# Supplementary Note: Mutational analysis of an antibody Fv against a mycobacterial DNA polymerase fragment

## Starting design and its placement

The target was a DNA-directed DNA polymerase from *Mycolicibacterium*, a member of the enzyme family that copies DNA; the sequence used may represent a single domain.

Target sequence: MLAKGGGDSEVSSEPWIPRSRSHVVTFAQDLTERAEMDDAIRQLTRQTLDEVVEQGRIVTRVAVTVRTSTFYTRTKIRKLGSPSTDAGLITETALAVFDQFELDRPIRLLGVRLELSMDDVPSAEPVTTHQ

The binder was an antibody Fv, with heavy (HC) and light (LC) variable chains, each numbered sequentially from its first residue.

Starting design: VH: EVQLQQSGPELVKPGASVKISCKASGYTFTDTDMNWMKQSPEKSLEWIGEIDPESGDTTDNQKFKAKATLTVDKSSSTAYMQLKSLTSEDSAVYYCARGQGDYWGQGTSVTVSS VL: DIVLTQSPASLAVSLGQRATISCRASESDGEDDENQIQWYQQKPGQPPKVLIYAPVFLESGVPARFSGSGSGTDFSLNIHPVEEDDIAMYFCQQSDDGSITFGGGTKLEIK

Structure prediction before any mutation:
């Protein structure tokens, strides 16, 4: 008796809908200057947010991950007042989250994670436009 | 390259004590706490406690407070766990793990049999 | 202390399909703190090996078919597509508040 290939009703594979987007950078030399750390957070946030917007998604929480030169890794997170794609607000939030860390050691890795609203319906296929 | 090298297997009788060592290399020993875990034959994992290798201060899981004593030797970059008054329920694999568990030792099997 | 409830205890998945393992924390710090969840793979005779940290980031050398998600009290490990090399025990771990707690583990089998 043959199993029917392509039976749609037997799928354990559901369409994957990401709950977050994130980017991380490990520095060739551990960072010691706050200004460089802040610039990295801004760049990671912009990179991550551009991907979120491209996929028609909306941000609900902003998380920052720090790994020290001693490999101690910690994540802090903050919920936005309302879901948003506002670059200024989200970047300000990422920097505010980063400010909560007590940095007493060089920084080996910084990461930014933007959590996404799961209330979104799948977006219509994007029209190719340059912005 | 981070390594945590544990001492070898122990086969002991009930009531005995054992002392397990965990030698660290590839990082500064005093930078991160050392944690100890028990894995039962049924594979469940339990946290025993942690030690700050700089101060020697410990934070213990209350369940293991009377069973396990954690110490360090900073000069040899080695952490120790002594298990006392062993019973068959103490038969397990014991691990040291750095900090939040990013590196684990290879494990030390302790078998308590009469 | 936080209790981590991991489910299922055992999971059999066909090659190429998706495996999803759940880890639920008994409480959240609430406000702006994140439960520090990690995921481990443990093959027989070996110590646990970190797969995912900061619940979404892959540890170096971990294949991209592994992914983590979640925040607050609900976290998951996802494996897609499942391969034979993935037969192992999987654990979640939380390390907030100066203590360490593990989920009960999930055995992944291929079928």
């Amino acid at each position: 008796m043959l199993a029917k290939g392509g039976g749609d009703s037997e799928v354990s594979s559901e369409p994957w809908i990401p709950r977050s987007r994130s980017h991380v950078v490990t520095f060739a030399q551990d960072l010691t200057e706050r200004a460089e750390m802040d610039d990295a957070i801004r760049q990671l946030t912009r990179q991550t947010l551009d991907e979120v917007v491209e996929q028609g998604r909306i941000v609900t929480r902003v998380a920052v991950t720090v790994r020290t030169s001693t490999f101690y890794t910690r994540t802090k997170i903050r919920k936005l007042g309302s879901p948003s794609t506002d670059a200024g607000l989200i970047t300000e939030t990422a920097l505010a989250v980063f400010d909560q860390f007590e940095l007493d050691r060089p920084i080996r890795l910084l990461g930014v994670r933007l959590e996404l609203s799961m209330d979104d319906v799948p977006s219509a296929e994007p029209v190719t436009t340059h912005q | 390259e981070v390594q945590l090298q544990q001492s070898g297997p122990e086969l002991v009788k009930p009531g005995a004590s054992v002392k397990i060592s965990c030698k660290a290399s590839g990082y500064t020993f005093t930078d991160t706490d050392m944690n100890w875990m028990k894995q039962s034959p049924e594979k469940s994992l339990e946290w025993i406690g942690e030690i700050d290798p700089e101060s020697g201060d410990t934070t213990d899981n209350q369940k293991f407070k009377a069973k396990a004593t954690l110490t360090v030797d900073k000069s040899s970059s080695t952490a120790y766990m002594q298990l006392k008054s062993l019973t068959s329920e103490d038969s397990a694999v014991y691990y040291c793990a750095r900090g939040q568990g990013d590196y684990w030792g290879q494990g030390t099997s302790v078998t308590v049999s009469s | 202390d936080i209790v981590l409830t991991q489910s299922p205890a055992s999971l059999a998945v066909s090659l190429g399909q998706r495996a999803t393992i759940s880890c639920r924390a008994s409480e959240s710090d609430g406000e702006d703190d994140e439960n520090q969840i990690q995921w481990y793979q443990q093959k027989p005779g070996q110590p646990p090996k970190v797969l995912i940290y900061a619940p979404v980031f892959l540890e170096s050398g971990v294949p991209a078919r592994f992914s983590g998600s979640g925040s607050g009290t609900d976290f998951s490990l996802n494996i897609h597509p499942v391969e034979e090399d993935d037969i192992a025990m999987y654990f979640c771990q939380q390390s907030d508040d100066g203590s360490i707690t593990f989920g009960g583990g999930t055995k992944l089998e291929i079928k």

All structures and binding outcomes below were computed, not measured, and any of them may be mistaken.

In the starting model, the Fv sat across target strands and the loop residue T70. On the heavy chain, HC D31 and HC T32 met target T70, HC R98 packed against target F71, and HC Q100 reached target Y72 and T73. The light chain covered the neighbouring surface. LC E34 formed a salt bridge with target R113, LC Q36 lay along target R74 and T75, and LC Y53 rested on target R67 and T73. LC F57 was buried among target S22, H23, V24, T65 and G111. At the periphery, LC R18 and LC N78 packed against target W16.

Each mutant was built on the current lead, meaning the best-ranked design up to that point, and was compared with it.

## CDR-H3 and the adjoining light-chain loops

The first mutant was HC R98L/LC A54T. HC R98, in CDR-H3, had packed against target F71, and LC A54, in CDR-L2, against target T65. With HC R98L/LC A54T, the binder was expected to bind less tightly, and the starting design remained the current lead. Neither new side chain could be placed reliably, so the contacts do not explain the result. The mutant also cannot show which mutation was responsible.

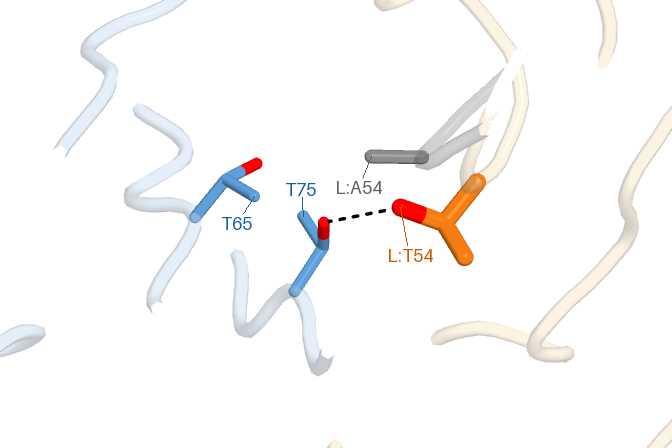
LC A54T near target T65 and T75, with the old side chain in gray, the new one in orange and the target residues in blue. Dashes in these pictures mark polar contacts in a single prediction; the description keeps to bonds found in a majority of the models.

The next mutant, HC Q100E/LC Q36N, changed two amide side chains. HC Q100 had packed on target Y72 and hydrogen-bonded to the backbone of target T73. LC Q36, in CDR-L1, had packed on target R74 and hydrogen-bonded to the backbone of target T75. The HC Q100E/LC Q36N substitution was predicted to enhance affinity for the target, and both mutations were carried into the current lead. HC E100 now formed a salt bridge with target R74, while the shorter LC N36 hydrogen-bonded to the backbone of target T73. A negative charge beside an arginine probably helped, although the two mutations were not separated.

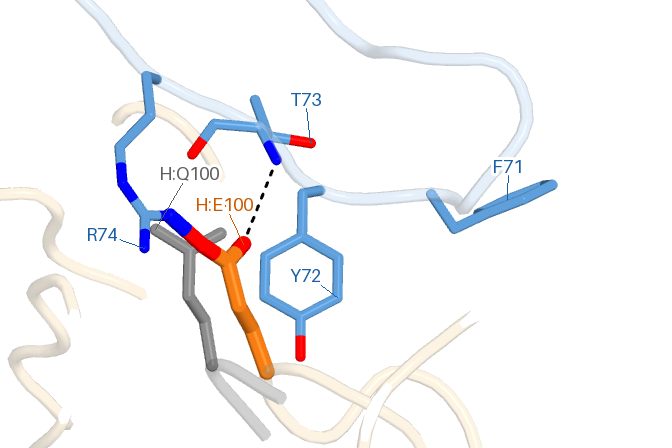
HC Q100E beside target F71, Y72, T73 and R74.

## The site around LC F57

HC T32I/LC F57L paired a CDR-H1 mutation with one in CDR-L2. HC T32 had packed on target T70 and hydrogen-bonded to its backbone; LC F57 occupied its site among target S22, H23, V24, T65 and G111. Checked in silico, HC T32I/LC F57L looked like a large downgrade in predicted binding, and the current lead was kept. HC I32 packed on target T70 and F71 but could not form the side-chain hydrogen bond. LC L57 retained only target V24 and T65. The loss of the phenylalanine ring may have mattered, but so may the loss of the threonine's hydrogen bond.

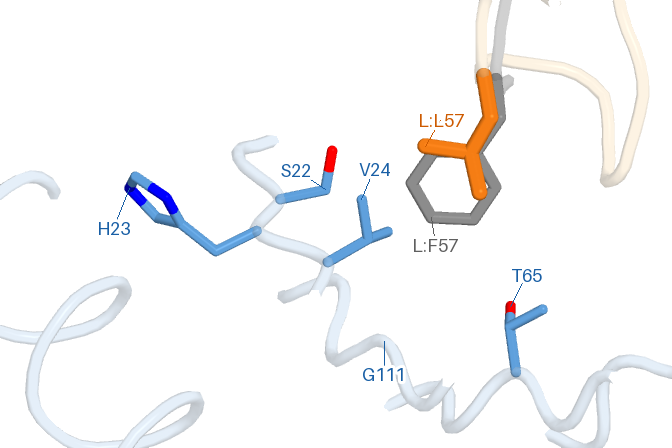
LC F57L in the site formed by target S22, H23, V24, T65 and G111.

LC N35L replaced a polar CDR-L1 residue that had no steady contact with the target. Predicted affinity class for LC N35L: improved. The mutation was therefore added to the current lead. LC L35 made no steady target contact either, so the modelled interface does not explain the gain. An effect within the antibody itself is possible but was not shown.

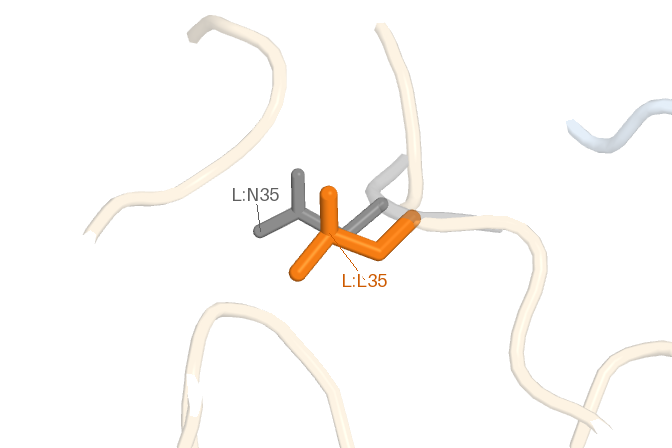
LC N35L, with no target residue close enough to be drawn.

LC F57M tested the CDR-L2 phenylalanine by itself, starting from the same contacts with target S22, H23, V24, T65 and G111. With LC F57M, the binder was expected to bind less tightly, and the current lead stood. LC M57 packed on target S22 and V24 only, and LC E34 no longer packed on target I77. Methionine is nonpolar but has no aromatic ring, and it probably filled this site less completely.

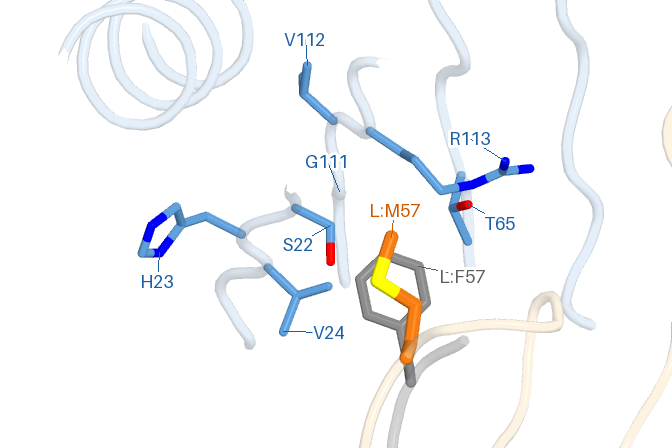
LC F57M among target residues including S22, H23, V24, T65 and G111.

## CDR-H3 and CDR-L3 around target R74

HC G99K/LC A54N added a long, charged side chain to CDR-H3 and a polar one to CDR-L2. HC G99 had made no steady target contact, and LC A54 had only grazed target T65, T73, T75 and R113. The HC G99K/LC A54N substitution was predicted to reduce affinity for the target by a large margin, and it was not carried forward. HC K99 packed on target Y72 but came close to target R74, which carries the same charge. LC N54 packed on target T65 and hydrogen-bonded to target T75. Repulsion between lysine and arginine is a plausible contributor, though the share due to LC A54N remains unknown.

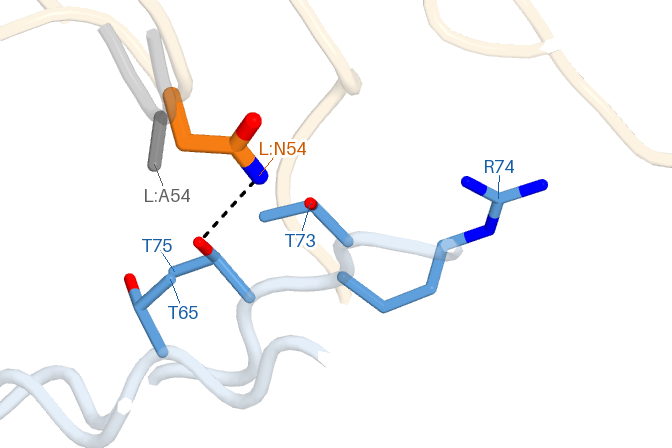
LC A54N near target T65, T73, R74 and T75.

HC E100Y/LC D96W placed aromatic residues in CDR-H3 and CDR-L3. HC E100 had packed on target Y72, hydrogen-bonded to the backbone of target T73 and formed a salt bridge with target R74. LC D96 had made only marginal contact with target R74. Checked in silico, HC E100Y/LC D96W looked like a large predicted downgrade, leaving the current lead in place. The modelled pose shifted: HC Y100 now packed on target R67, and HC T32 lost its hydrogen bond to the backbone of target T70. LC W96 still touched target R74 only marginally. Losing negative charge near target R74 likely contributed, but the two mutations cannot be told apart.

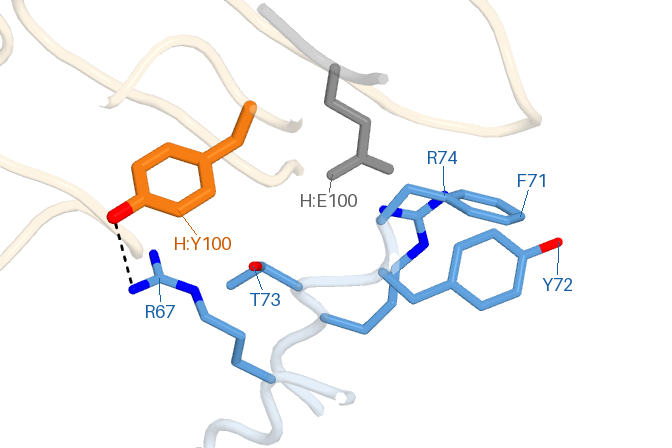
HC E100Y near target R67, F71, Y72, T73 and R74.

LC D96F changed the same CDR-L3 aspartate alone, again from a marginal contact with target R74. Predicted affinity class for LC D96F: compromised. The current lead did not change. LC F96 touched target R74 no more firmly than the aspartate had, and the neighbouring LC D97 lost its salt bridge with that arginine. An uncharged ring was probably a poor replacement for an acid here.

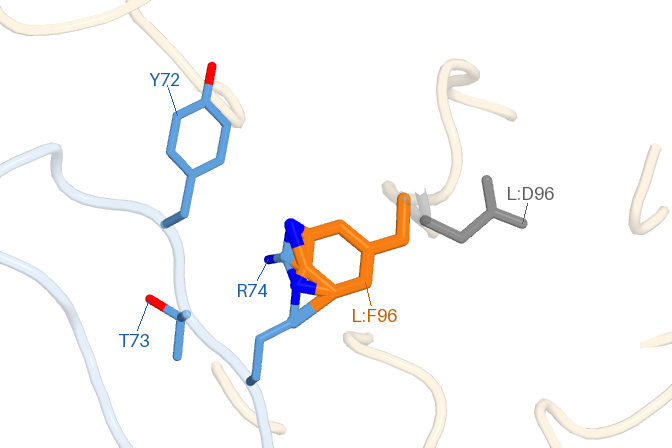
LC D96F close to target Y72, T73 and R74.

HC E100I/LC Y53L put aliphatic side chains at two contact positions. HC E100 had made its contacts with target Y72, T73 and R74, and LC Y53, a framework residue, had packed on target R67 and L109. With HC E100I/LC Y53L, the binder was expected to bind far less tightly, and the current lead was retained. No dependable placement was obtained for either new residue, so the cause can only be suggested: isoleucine cannot form a salt bridge with target R74.

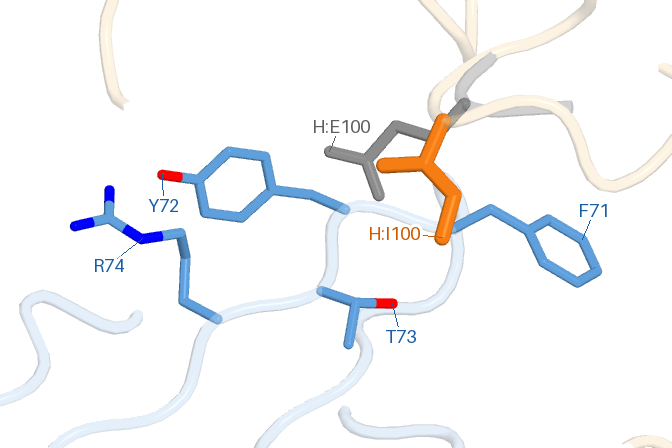
HC E100I near target F71, Y72, T73 and R74.

## The CDR-H1 and CDR-L1 loops

HC D31G removed a CDR-H1 side chain that had only skimmed target T70. The HC D31G substitution was predicted to be neutral with respect to affinity for the target, and the current lead kept its aspartate. HC G31 made the same slight contact with target T70, consistent with a side chain that contributed little.

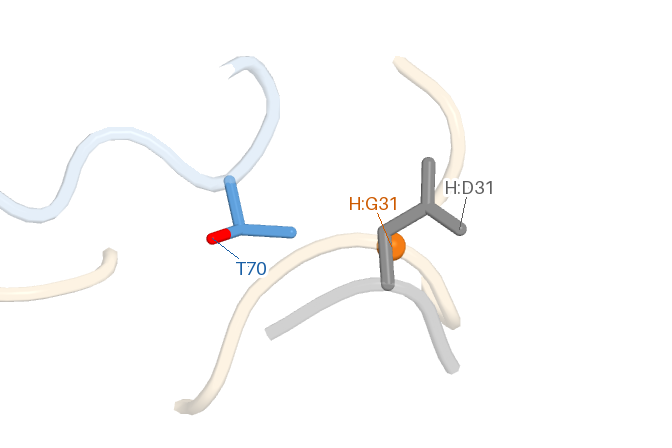
HC D31G beside target T70.

HC D33P/LC P55V exchanged a CDR-H1 aspartate for proline and a CDR-L2 proline for valine. HC D33 had packed on target Y72 and hydrogen-bonded to it, while LC P55 had touched target R113 only lightly. Checked in silico, HC D33P/LC P55V looked like an upgrade in predicted binding, and both mutations entered the current lead. HC P33 still packed on target Y72, without the hydrogen bond, and LC V55 had no steady target contact. Elsewhere, HC T32 exchanged its hydrogen bond to the backbone of target T70 for packing on target F71. LC N36 gained packing on target T73, and LC E34 lost its packing on target I77. Nonpolar proline may suit the aromatic face of target Y72, but the separate contributions are unresolved.

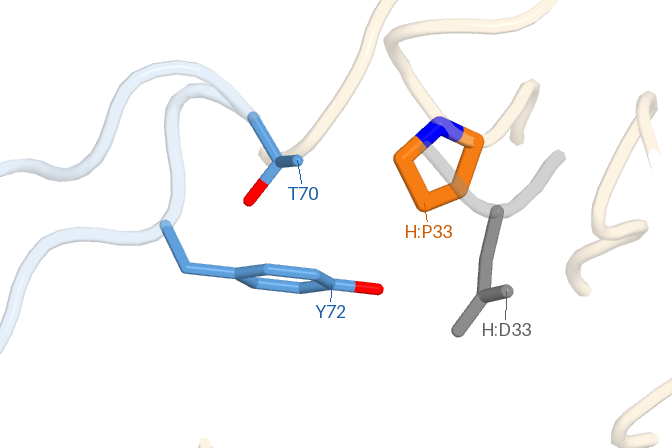
HC D33P near target T70 and Y72.

LC D33N neutralized a CDR-L1 aspartate that had formed a salt bridge with target K76. Predicted affinity class for LC D33N: unaltered. The aspartate stayed in the current lead. LC N33 hydrogen-bonded to target K76, so a polar partner may have been sufficient at this position.

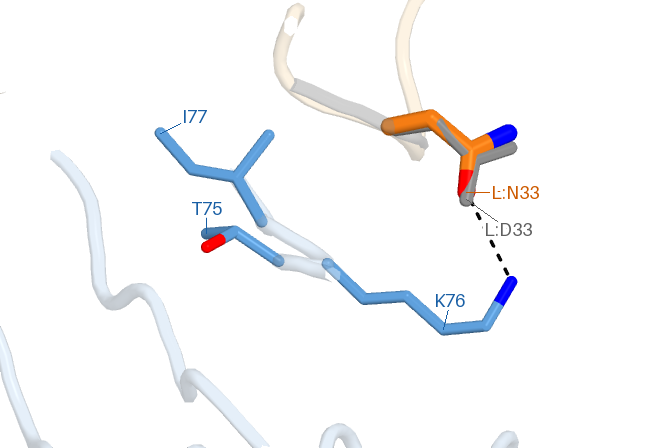
LC D33N beside target T75, K76 and I77.

## CDR-L2 and its surroundings

HC E100F/LC F57H altered two residues with extensive contacts: HC E100, on target Y72, T73 and R74, and LC F57, among target S22, H23, V24, T65 and G111. With HC E100F/LC F57H, the binder was expected to bind far less tightly, and the current lead was unchanged. The modelled pose shifted, with HC F100 keeping only its packing on target Y72 and LC H57 only that on target V24. The lost acid and the smaller, more polar ring could each have contributed.

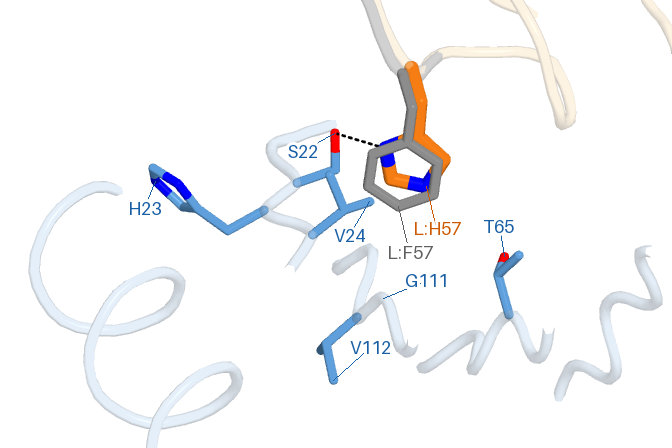
LC F57H among target S22, H23, V24, T65, G111 and V112.

HC D31T/LC V56L combined a CDR-H1 mutation at the residue grazing target T70 with a CDR-L2 mutation at a valine packed on target R113. The HC D31T/LC V56L substitution was predicted to reduce affinity for the target substantially, and it was set aside. HC T31 still only skimmed target T70, whereas LC L56 packed on target R113 and H130. The pose shifted, and packing was lost between LC R18 and target W16, LC N36 and target T73, and LC F57 and target G111. The larger leucine may have disturbed the fit, but the pairing leaves this uncertain.

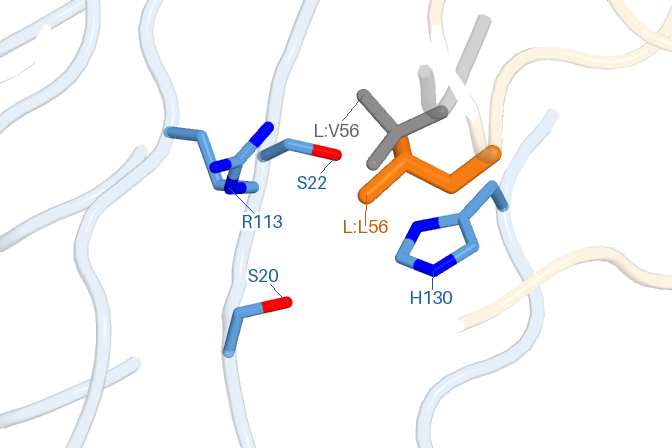
LC V56L near target S20, S22, R113 and H130.

LC D32L/LC Y53I changed a CDR-L1 residue joined to target I77 by a backbone-to-backbone hydrogen bond, and the framework tyrosine packed on target R67 and L109. Checked in silico, LC D32L/LC Y53I looked like a predicted downgrade, and the current lead was not replaced. LC L32 kept the backbone hydrogen bond, but LC I53 only grazed target R67 and L109, and HC T32 lost its packing on target F71. The missing tyrosine ring is a likely contributor, although LC D32L cannot be excluded.

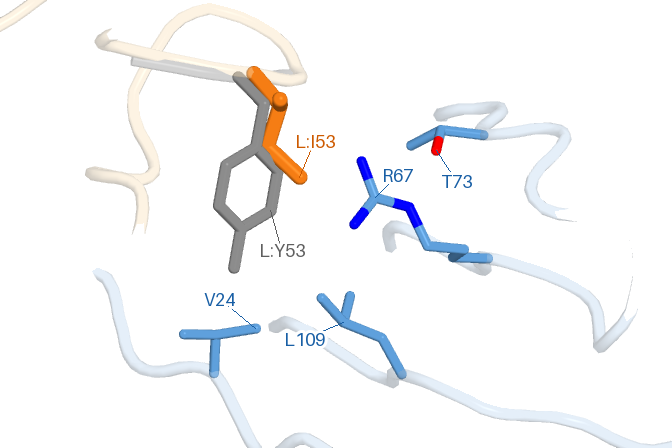
LC Y53I near target V24, R67, T73 and L109.

## Final design

The best design overall carried HC D33P, HC Q100E, LC N35L, LC Q36N and LC P55V, and was predicted to bind far better than the starting design.

Final design: VH: EVQLQQSGPELVKPGASVKISCKASGYTFTDTPMNWMKQSPEKSLEWIGEIDPESGDTTDNQKFKAKATLTVDKSSSTAYMQLKSLTSEDSAVYYCARGEGDYWGQGTSVTVSS VL: DIVLTQSPASLAVSLGQRATISCRASESDGEDDELNIQWYQQKPGQPPKVLIYAVVFLESGVPARFSGSGSGTDFSLNIHPVEEDDIAMYFCQQSDDGSITFGGGTKLEIK

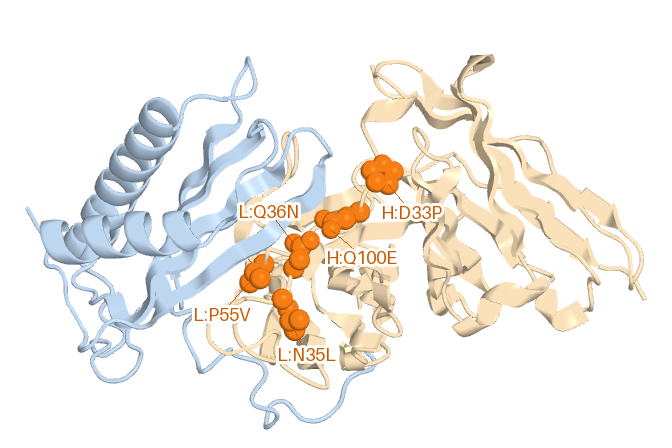
The final complex, with the target in pale blue, the binder in pale orange and the side chains that differ from the start as orange spheres.

## What this target wants from a binder

The predictions favored acidic side chains around target R74. At HC 100, glutamate accompanied a gain, while tyrosine, isoleucine and phenylalanine each appeared in much weaker mutants, always with a second mutation. At LC 96, aspartate was favored over phenylalanine in a direct test. Added positive charge near target R74, as with HC G99K, is best avoided, though that evidence is also paired.

LC 57 called for phenylalanine. Methionine was worse by itself, and leucine and histidine appeared in much weaker pairs, all with reduced contacts. At LC 53, tyrosine was favored over leucine and isoleucine, again only from paired mutants.

Proline at HC 33, packed on target Y72, and asparagine at LC 36, bonded to the backbone of target T73, both belonged to improved pairs. Leucine at LC 35 helped without touching the target. LC 33 accepted either aspartate or asparagine opposite target K76, and HC 31 tolerated glycine. Retaining alanine at LC 54 and valine at LC 56 is the cautious choice, since their replacements appeared only in weaker pairs.